The target is a cupin domain-containing protein from Pseudomonadota.

Target sequence: MTFETRLFDVGMDALRQSHLRNEQVFDLVPGQNKDIWQSFNAEGGVPFYPAPGSTLFRFFILSPPDEALTADDWEGIADQFFTQSGIEHCRVDTSRHPLMHATPTEDCVMLLSGHAQLILDKGEPVELRPFDVVRQRKTNHSWVNLGPGPAVFISLMHGVR

Starting binder: MKEYPTGNPFYTVYEFTLPFRLSLVDGEVHKIRVIAEVTNDPEREVYVFFVILEDNTLVEVTPEEDEELARLVKKLLEEAEQ

Here is the predicted structure of the unmutated complex.
Amino acid sequence: MTFETRLFDVGMDALRQSHLRNEQVFDLVPGQNKDIWQSFNAEGGVPFYPAPGSTLFRFFILSPPDEALTADDWEGIADQFFTQSGIEHCRVDTSRHPLMHATPTEDCVMLLSGHAQLILDKGEPVELRPFDVVRQRKTNHSWVNLGPGPAVFISLMHGVR
Amino acid sequence: MKEYPTGNPFYTVYEFTLPFRLSLVDGEVHKIRVIAEVTNDPEREVYVFFVILEDNTLVEVTPEEDEELARLVKKLLEEAEQ
């Protein structure tokens, strides 16, 4: 299943009257982030997390994990994730899941579709259903799709200052 | 001192290990790892991202401690470049 989102840009004319300036359509693709607003210019690519004092508004979509993957497969996936995302410094403690990470941000994250878990350093994984909201600041975590379909998240991230 | 590759030309991420008093933990001196972003311009702005205890526990610091750590990171970085 694919997800489509529309972005409506609204502006104000010289007489201070609101009007629709533009409409854009995006496909939401599993395994890829889709950034829909940011308070900074992203020359040379979009960072994994916003710079200090900056804000990023983002969809991210997770596919269900392939149950055939071995522990060695997961180690390789994790190494690639941290290296290609440029966030080795965010790999604080992966004892509970190979993809656990912390970012230097305050986040508000909502599950929009699907079924997921939030893994933390302590306690049972937190089961998430659509419209559940997670607020976090610099906390070590991992998101896990419980399947069977894609887990679609929207996130507001603010870089720490 | 450790430097982390990020692929971003506008800043560099460093890790330092140093003794530091942590009022929000227990008021005692701890051997901590500090992970910080430093901008690659002449101002060299320092943003402390993580303060980590020896057992890998992420901890918060006060605003005053954050400012002191930023100054210490800048000093240590300048010393390492000599």
């Amino acid at each position: 299943m694919t997800f489509e989102t529309r972005l409506f840009d609204v502006g104000m004319d010289a007489l201070r009257q609101s009007h629709l300036r533009n409409e854009q359509v995006f496909d939401l693709v599993p395994g890829q982030n889709k950034d829909i607003w940011q308070s900074f210019n992203a020359e040379g690519g979009v960072p994994f997390y916003p710079a200090p004092g900056s804000t990023l508004f983002r969809f991210f979509i997770l596919s269900p994990p392939d149950e055939a993957l071995t522990a060695d497969d997961w180690e390789g996936i994790a190494d690639q994730f941290f290296t290609q995302s440029g966030i080795e410094h965010c790999r604080v403690d992966t004892s509970r899941h190979p993809l656990m990470h912390a970012t230097p941000t305050e986040d508000c994250v909502m599950l929009l579709s699907g079924h997921a878990q939030l893994i933390l350093d302590k306690g049972e994984p937190v089961e998430l259903r659509p419209f559940d909201v997670v607020r976090q600041r610099k906390t070590n975590h991992s998101w896990v799709n419980l399947g069977p379909g894609p887990a679609v998240f929207i996130s507001l991230m603010h870089g720490v200052r | 001192m450790k430097e982390y590759p990020t692929g971003n030309p506008f800043y560099t991420v460093y890790e330092f290990t140093l003794p530091f008093r942590l009022s929000l933990v227990d008021g005692e001196v701890h051997k901590i790892r500090v992970i910080a972003e430093v901008t690659n311009d002449p101002e060299r702005e320092v943003y402390v991202f993580f303060v980590i205890l020896e057992d890998n526990t992420l901890v918060e610091v006060t605003p005053e401690e954050d400012e002191e750590l930023a100054r210490l990171v800048k000093k240590l970085l300048e010393e390492a470049e000599q």

All structures and changes in binding described here are computed predictions, untested by measurement.

Round 1. What does F50L+N56A, in strand 4 and a loop, do to the starting binder?

Result: The variant is far inferior by the score, so the start remains the parent, the best design so far. Binder Phe50 rests against target Cys90, Ala102, Thr103 and Pro104, whereas binder Asn56 only grazes target Val92 and Asp93. The variant cannot be placed reliably on the target. Losing the well-packed ring is the likelier cause, though the two swaps are not separated.

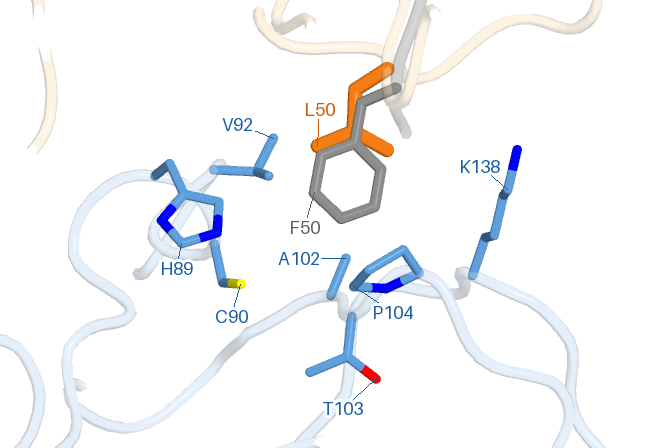
F50L is shown near target Cys90, Ala102, Thr103 and Pro104, with the old side chain gray, the new one orange and target residues blue. Only one of the repeated predictions is pictured each time, with dashes for its possible hydrogen bonds; the discussion ignores those that don't recur across predictions.

Round 2. How does F50W+L58S, also in strand 4 and a loop, compare?

Result: It is far inferior by the score and is dropped. Again no dependable binding arrangement emerges. Tryptophan may be too bulky for the site of binder Phe50, while small, polar serine may fail to replace binder Leu58 against target Val92 and Asn140.

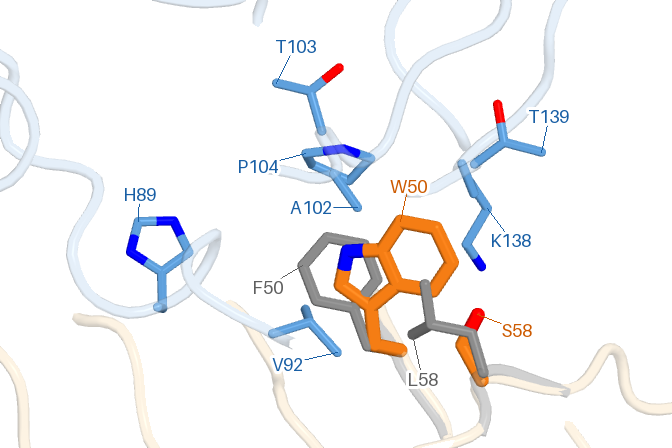
F50W+L58S is overlaid on the parent's pose, near target Val92, Ala102 and Pro104.

Round 3. What follows from G7N+E37Q, in a loop and strand 3?

Result: This pair is superior by the score and becomes the parent. Binder Gly7 has no lasting contact, but Asn7 hydrogen-bonds to the backbone of target Gln84 and Ser85. Binder Gln37 only brushes target Pro52, where Glu37 had packed. The new hydrogen bonds plausibly explain the gain, although removing the negative charge may also contribute.

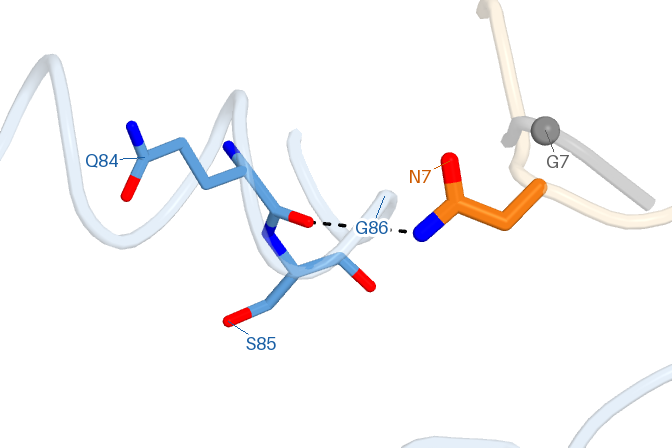
G7N is shown beside target Gln84, Ser85 and Gly86.

Round 4. How does the binder respond to I35F+F49P, in strands 3 and 4?

Result: By the score it is far inferior, and the parent stays. Binder Phe49 lies against target Tyr49 and Pro104 and makes a backbone hydrogen bond to target Lys138, while binder Ile35 just reaches target His89. The variant has no trustworthy placement. Proline lacks an amide hydrogen and restricts the backbone, so it may distort strand 4; the larger ring at binder position 35 could also crowd its surroundings.

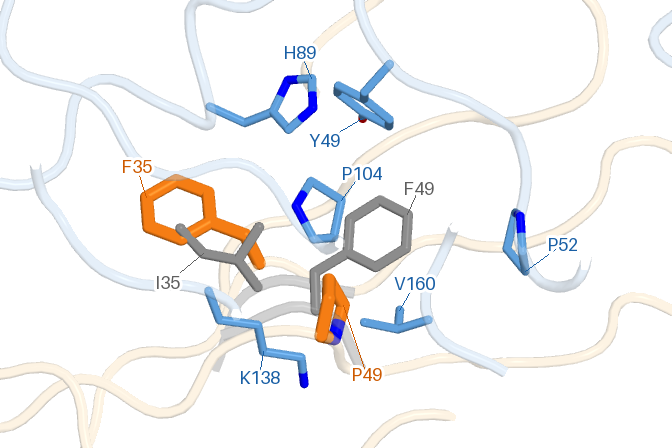
I35F+F49P is overlaid on the parent's pose, with target Tyr49, His89, Pro104 and Lys138.

Round 5. What happens with N7P+F49N, in a loop and strand 4?

Result: The design is inferior by the score and is set aside. Binder Pro7 meets target Gly86 but cannot supply asparagine's hydrogen bonds to target Gln84 and Ser85. Binder Asn49 keeps the contacts with target Pro104 and Lys138 while losing target Tyr49, and binder Phe10 leaves target Glu43. The missing loop hydrogen bonds are a reasonable suspect.

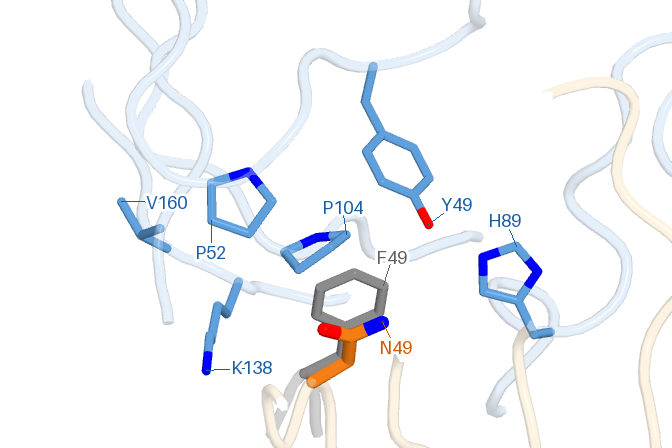
F49N is shown among target Tyr49, Pro104 and Lys138.

Round 6. Where does Y47M+F50L, both in strand 4, leave the design?

Result: It is far inferior by the score, so neither swap is kept. Binder Met47 retains tyrosine's contact with target Pro52 but loses target Arg161. Binder Leu50 only skims the area around target Ala102 and Pro104, where phenylalanine sits snugly. Binder Asn7 also loses its bond to target Ser85, although binder Glu60 gains a salt bridge to target Lys138. Together with round 1, this suggests that leucine fills the phenylalanine site poorly.

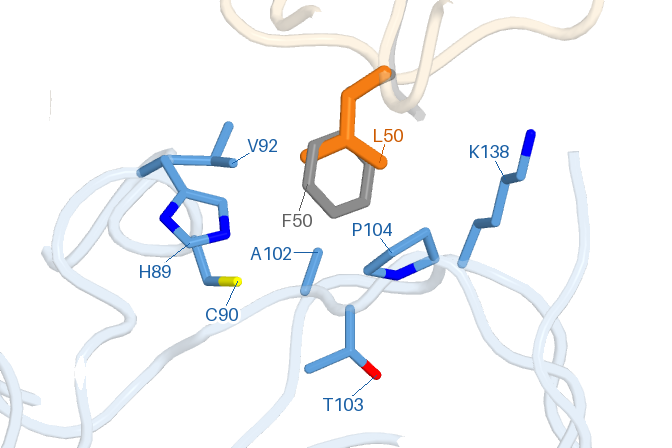
F50L appears with target His89, Val92, Ala102 and Pro104.

Round 7. What is the effect of Y11L+Q37R, in strands 2 and 3?

Result: The pair proves inferior by the score, and the parent holds. Binder Tyr11 and Gln37 lightly touch target Tyr49 and Pro52, respectively, whereas both replacements settle against target Gly44. Binder Asn7 gains contact with target Pro47, and binder Asn8 bonds to the backbone of target Gly45. These added contacts do not explain the decline.

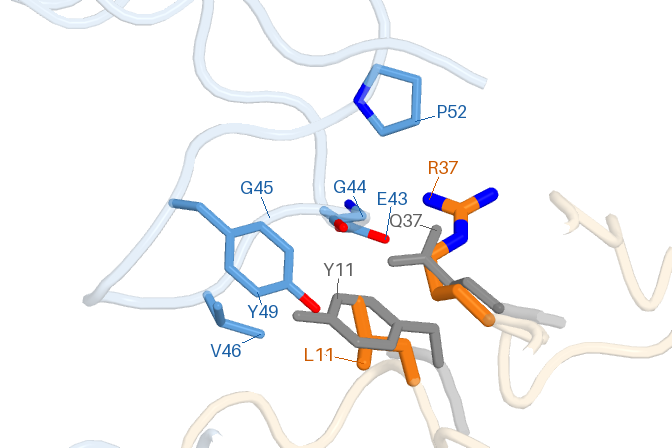
Y11L+Q37R is shown near target Gly44, Gly45, Tyr49 and Pro52.

Round 8. How does I35N+Q37V, both in strand 3, fare?

Result: Far inferior by the score, it is discarded. Binder Asn35 turns a glancing contact with target His89 into a hydrogen bond to its backbone, while binder Val37 loses the light touch on target Pro52. Binder Phe49 picks up that proline, but binder Asn7 loses its bond to target Gln84. The new hydrogen bond may not repay the cost of taking a polar group out of water and disturbing the loop.

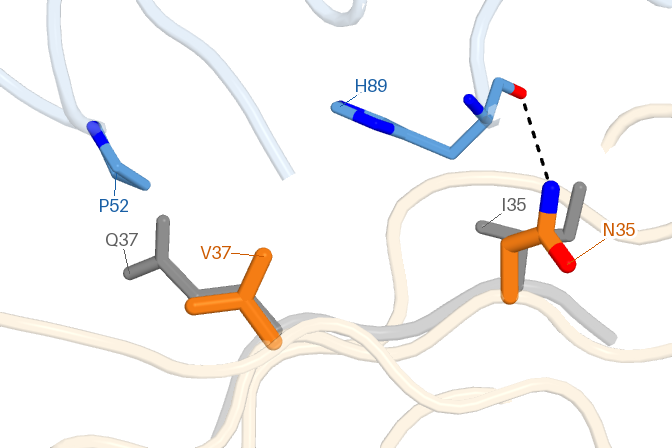
I35N+Q37V is shown with target Pro52 and His89.

Round 9. What does the loop swap L58K do?

Result: The variant is far inferior by the score and is not kept. Binder Leu58 nestles against target Val92 and Asn140; with lysine, no reliable complex is predicted. This single swap shows that the position matters, probably because a branched hydrocarbon suits the target valine better than a flexible, charged chain does. The serine variant in round 2 fits that reading.

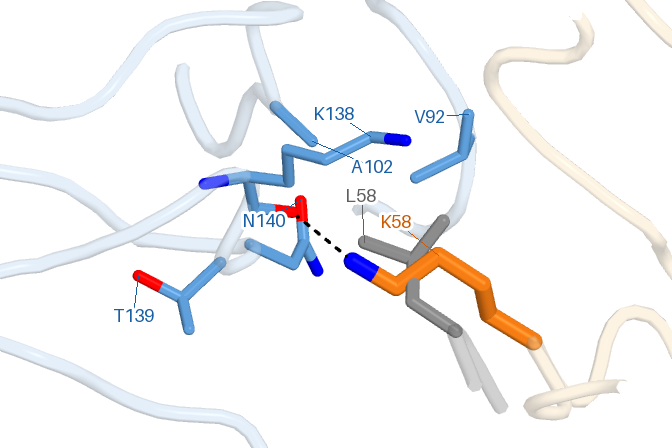
L58K is shown near target Val92, Lys138 and Asn140.

Round 10. What comes of P5L+E60G, both at loop positions?

Result: By the score this design is far inferior, leaving the parent in place. Binder Pro5 grazes target Gly86 and Glu88, and Leu5 grazes only the former. Binder Gly60 cannot make glutamate's salt bridge to target Arg137. The binder also shifts, and its Asn7 loses both hydrogen bonds. Removing proline and adding glycine could each loosen a loop, so the salt bridge alone cannot be blamed.

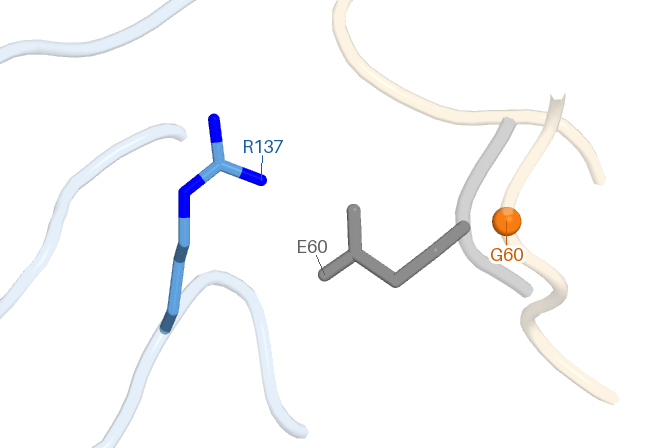
E60G is shown beside target Arg137.

Round 11. How does Y47W+F49A, both in strand 4, compare with the parent?

Result: The two are about level by the score, and the parent is retained. Binder Trp47 keeps target Pro52 and Arg161 and adds target Ala51. Binder Ala49 preserves the contact with target Pro104 and the backbone bond to target Lys138. It loses target Tyr49, which now hydrogen-bonds to binder Gln37. The ring at binder position 49 seems dispensable, though the new contacts could mask a cost.

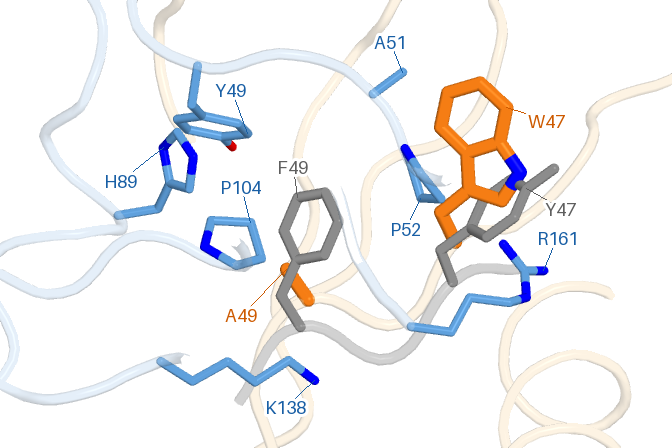
Y47W+F49A appears with target Tyr49, Ala51, Pro52, Pro104 and Arg161.

Round 12. What happens with Y47F, in strand 4?

Result: The design is essentially unchanged by the score, so tyrosine stays. Binder Phe47 lies against target Pro52 and Arg161 just as Tyr47 does. The ring appears to provide the packing, with little help from the hydroxyl.

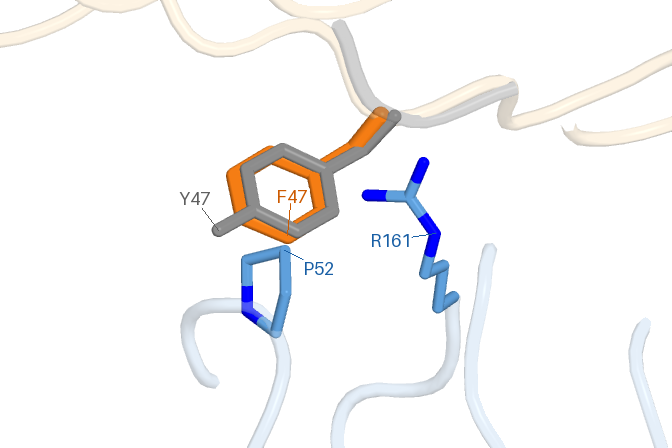
Y47F is shown with target Pro52 and Arg161.

Round 13. What is the effect of T39S+F49D, in strands 3 and 4?

Result: The variant is superior by the score and takes over as parent. Neither threonine nor serine at binder position 39 has a persistent target contact. Binder Asp49 gives up target Tyr49 but keeps target Pro104 and the backbone bond to target Lys138. Binder Tyr11 gains target Ala51, while binder Phe10 loses target Glu43 and binder Glu60 loses its salt bridge to target Arg137. A negative charge may suit the nearby target lysine, but no salt bridge to it appears, and neither swap can take sole credit.

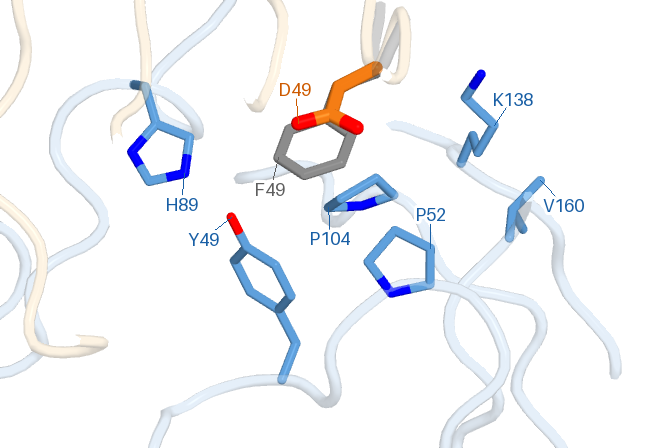
F49D is shown among target Tyr49, Pro104 and Lys138.

Round 14. How does the loop swap F10G fare?

Result: Superior by the score, it is carried forward as the parent. Binder Phe10 only brushes target Asn41, and Gly10 makes no stable contact. Nearby, however, binder Asn8 gains a hydrogen bond to the backbone of target Tyr49. Exchanging a little-used ring for flexible glycine may let the loop fit more closely.

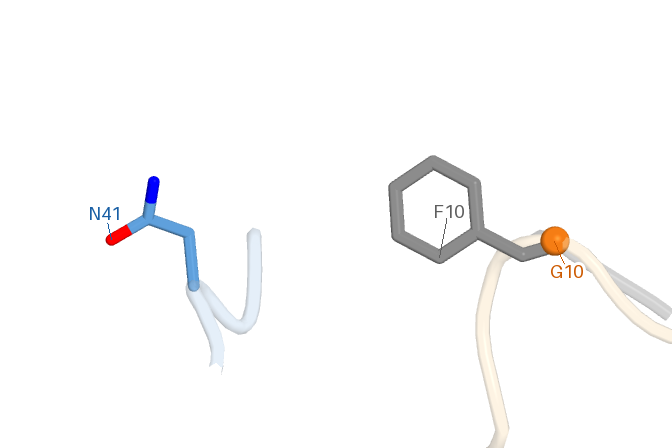
F10G is shown near target Asn41.

Round 15. What follows from V13N+Q37F, in strands 2 and 3?

Result: This pair is far inferior by the score, and the parent stands. Binder Asn13 keeps valine's packing against target His89 and adds a hydrogen bond to it. Binder Gln37, which in this parent rests on target Tyr49 and Pro52, gives way to a ring against target Gly44 and Val46. The binder shifts: its Asn8 trades target Pro47 and Tyr49 for a bond to target Gly45, its Tyr11 moves from target Ala51 to Gly44, and its Glu60 regains target Arg137. The displacement probably costs more than the new contacts return.

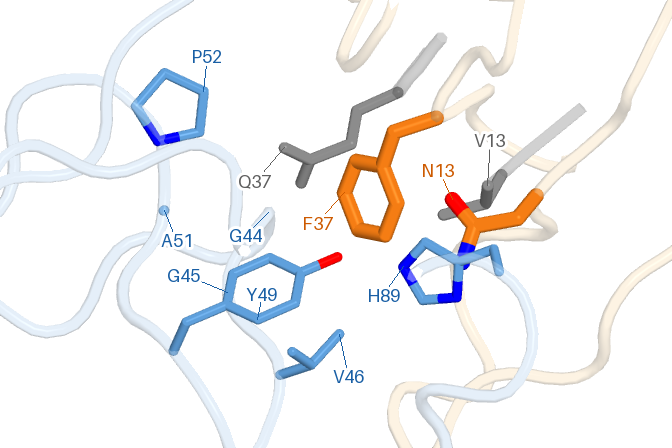
V13N+Q37F is shown with target Gly44, Val46, Tyr49, Pro52 and His89.

The best design overall comes from round 14 and carries G7N+F10G+E37Q+T39S+F49D. It is far superior to the start by the score, and its interface is predicted with confidence.

Final binder: MKEYPTNNPGYTVYEFTLPFRLSLVDGEVHKIRVIAQVSNDPEREVYVDFVILEDNTLVEVTPEEDEELARLVKKLLEEAEQ

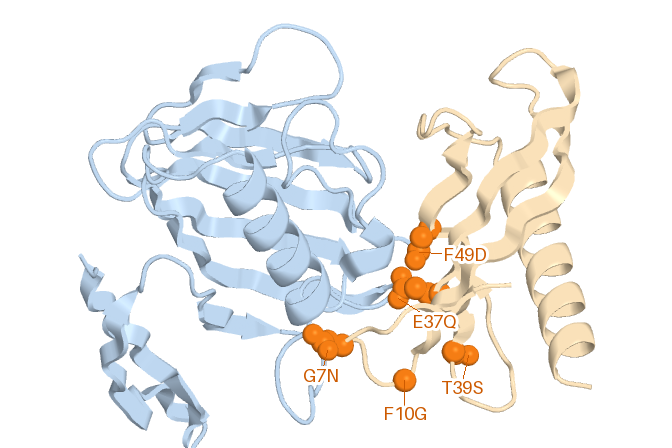
The whole final complex is shown with the target pale blue, the binder pale orange and the side chains that differ from the start as orange spheres.

The predictions favor a hydrophobic center, with binder Phe50 against target Cys90, Ala102, Thr103 and Pro104, and binder Ile52 and Leu58 against target Val92. Binder Tyr4, Val13 and Ile35 cover target His89, and an aromatic ring at binder position 47 suits target Pro52 and Arg161. Binder position 49 seems to need its backbone bond to target Lys138 more than a ring, and accommodates aspartate.

They also favor a binder loop whose Asn7 and Asn8 hydrogen-bond to the target backbone, at Gln84 and Ser85 and at Tyr49 respectively, with glycine at binder position 10. Binder Tyr11 and Gln37 complete the packing around target Pro52.

The clearest swap to avoid is lysine at binder position 58. Paired swaps also argue, less directly, against resizing binder Phe50, putting proline at binder position 49, or replacing binder Gln37 with arginine, valine or phenylalanine. An extra hydrogen bond or salt bridge does not ensure stronger predicted binding, especially when the loop's existing bonds are lost.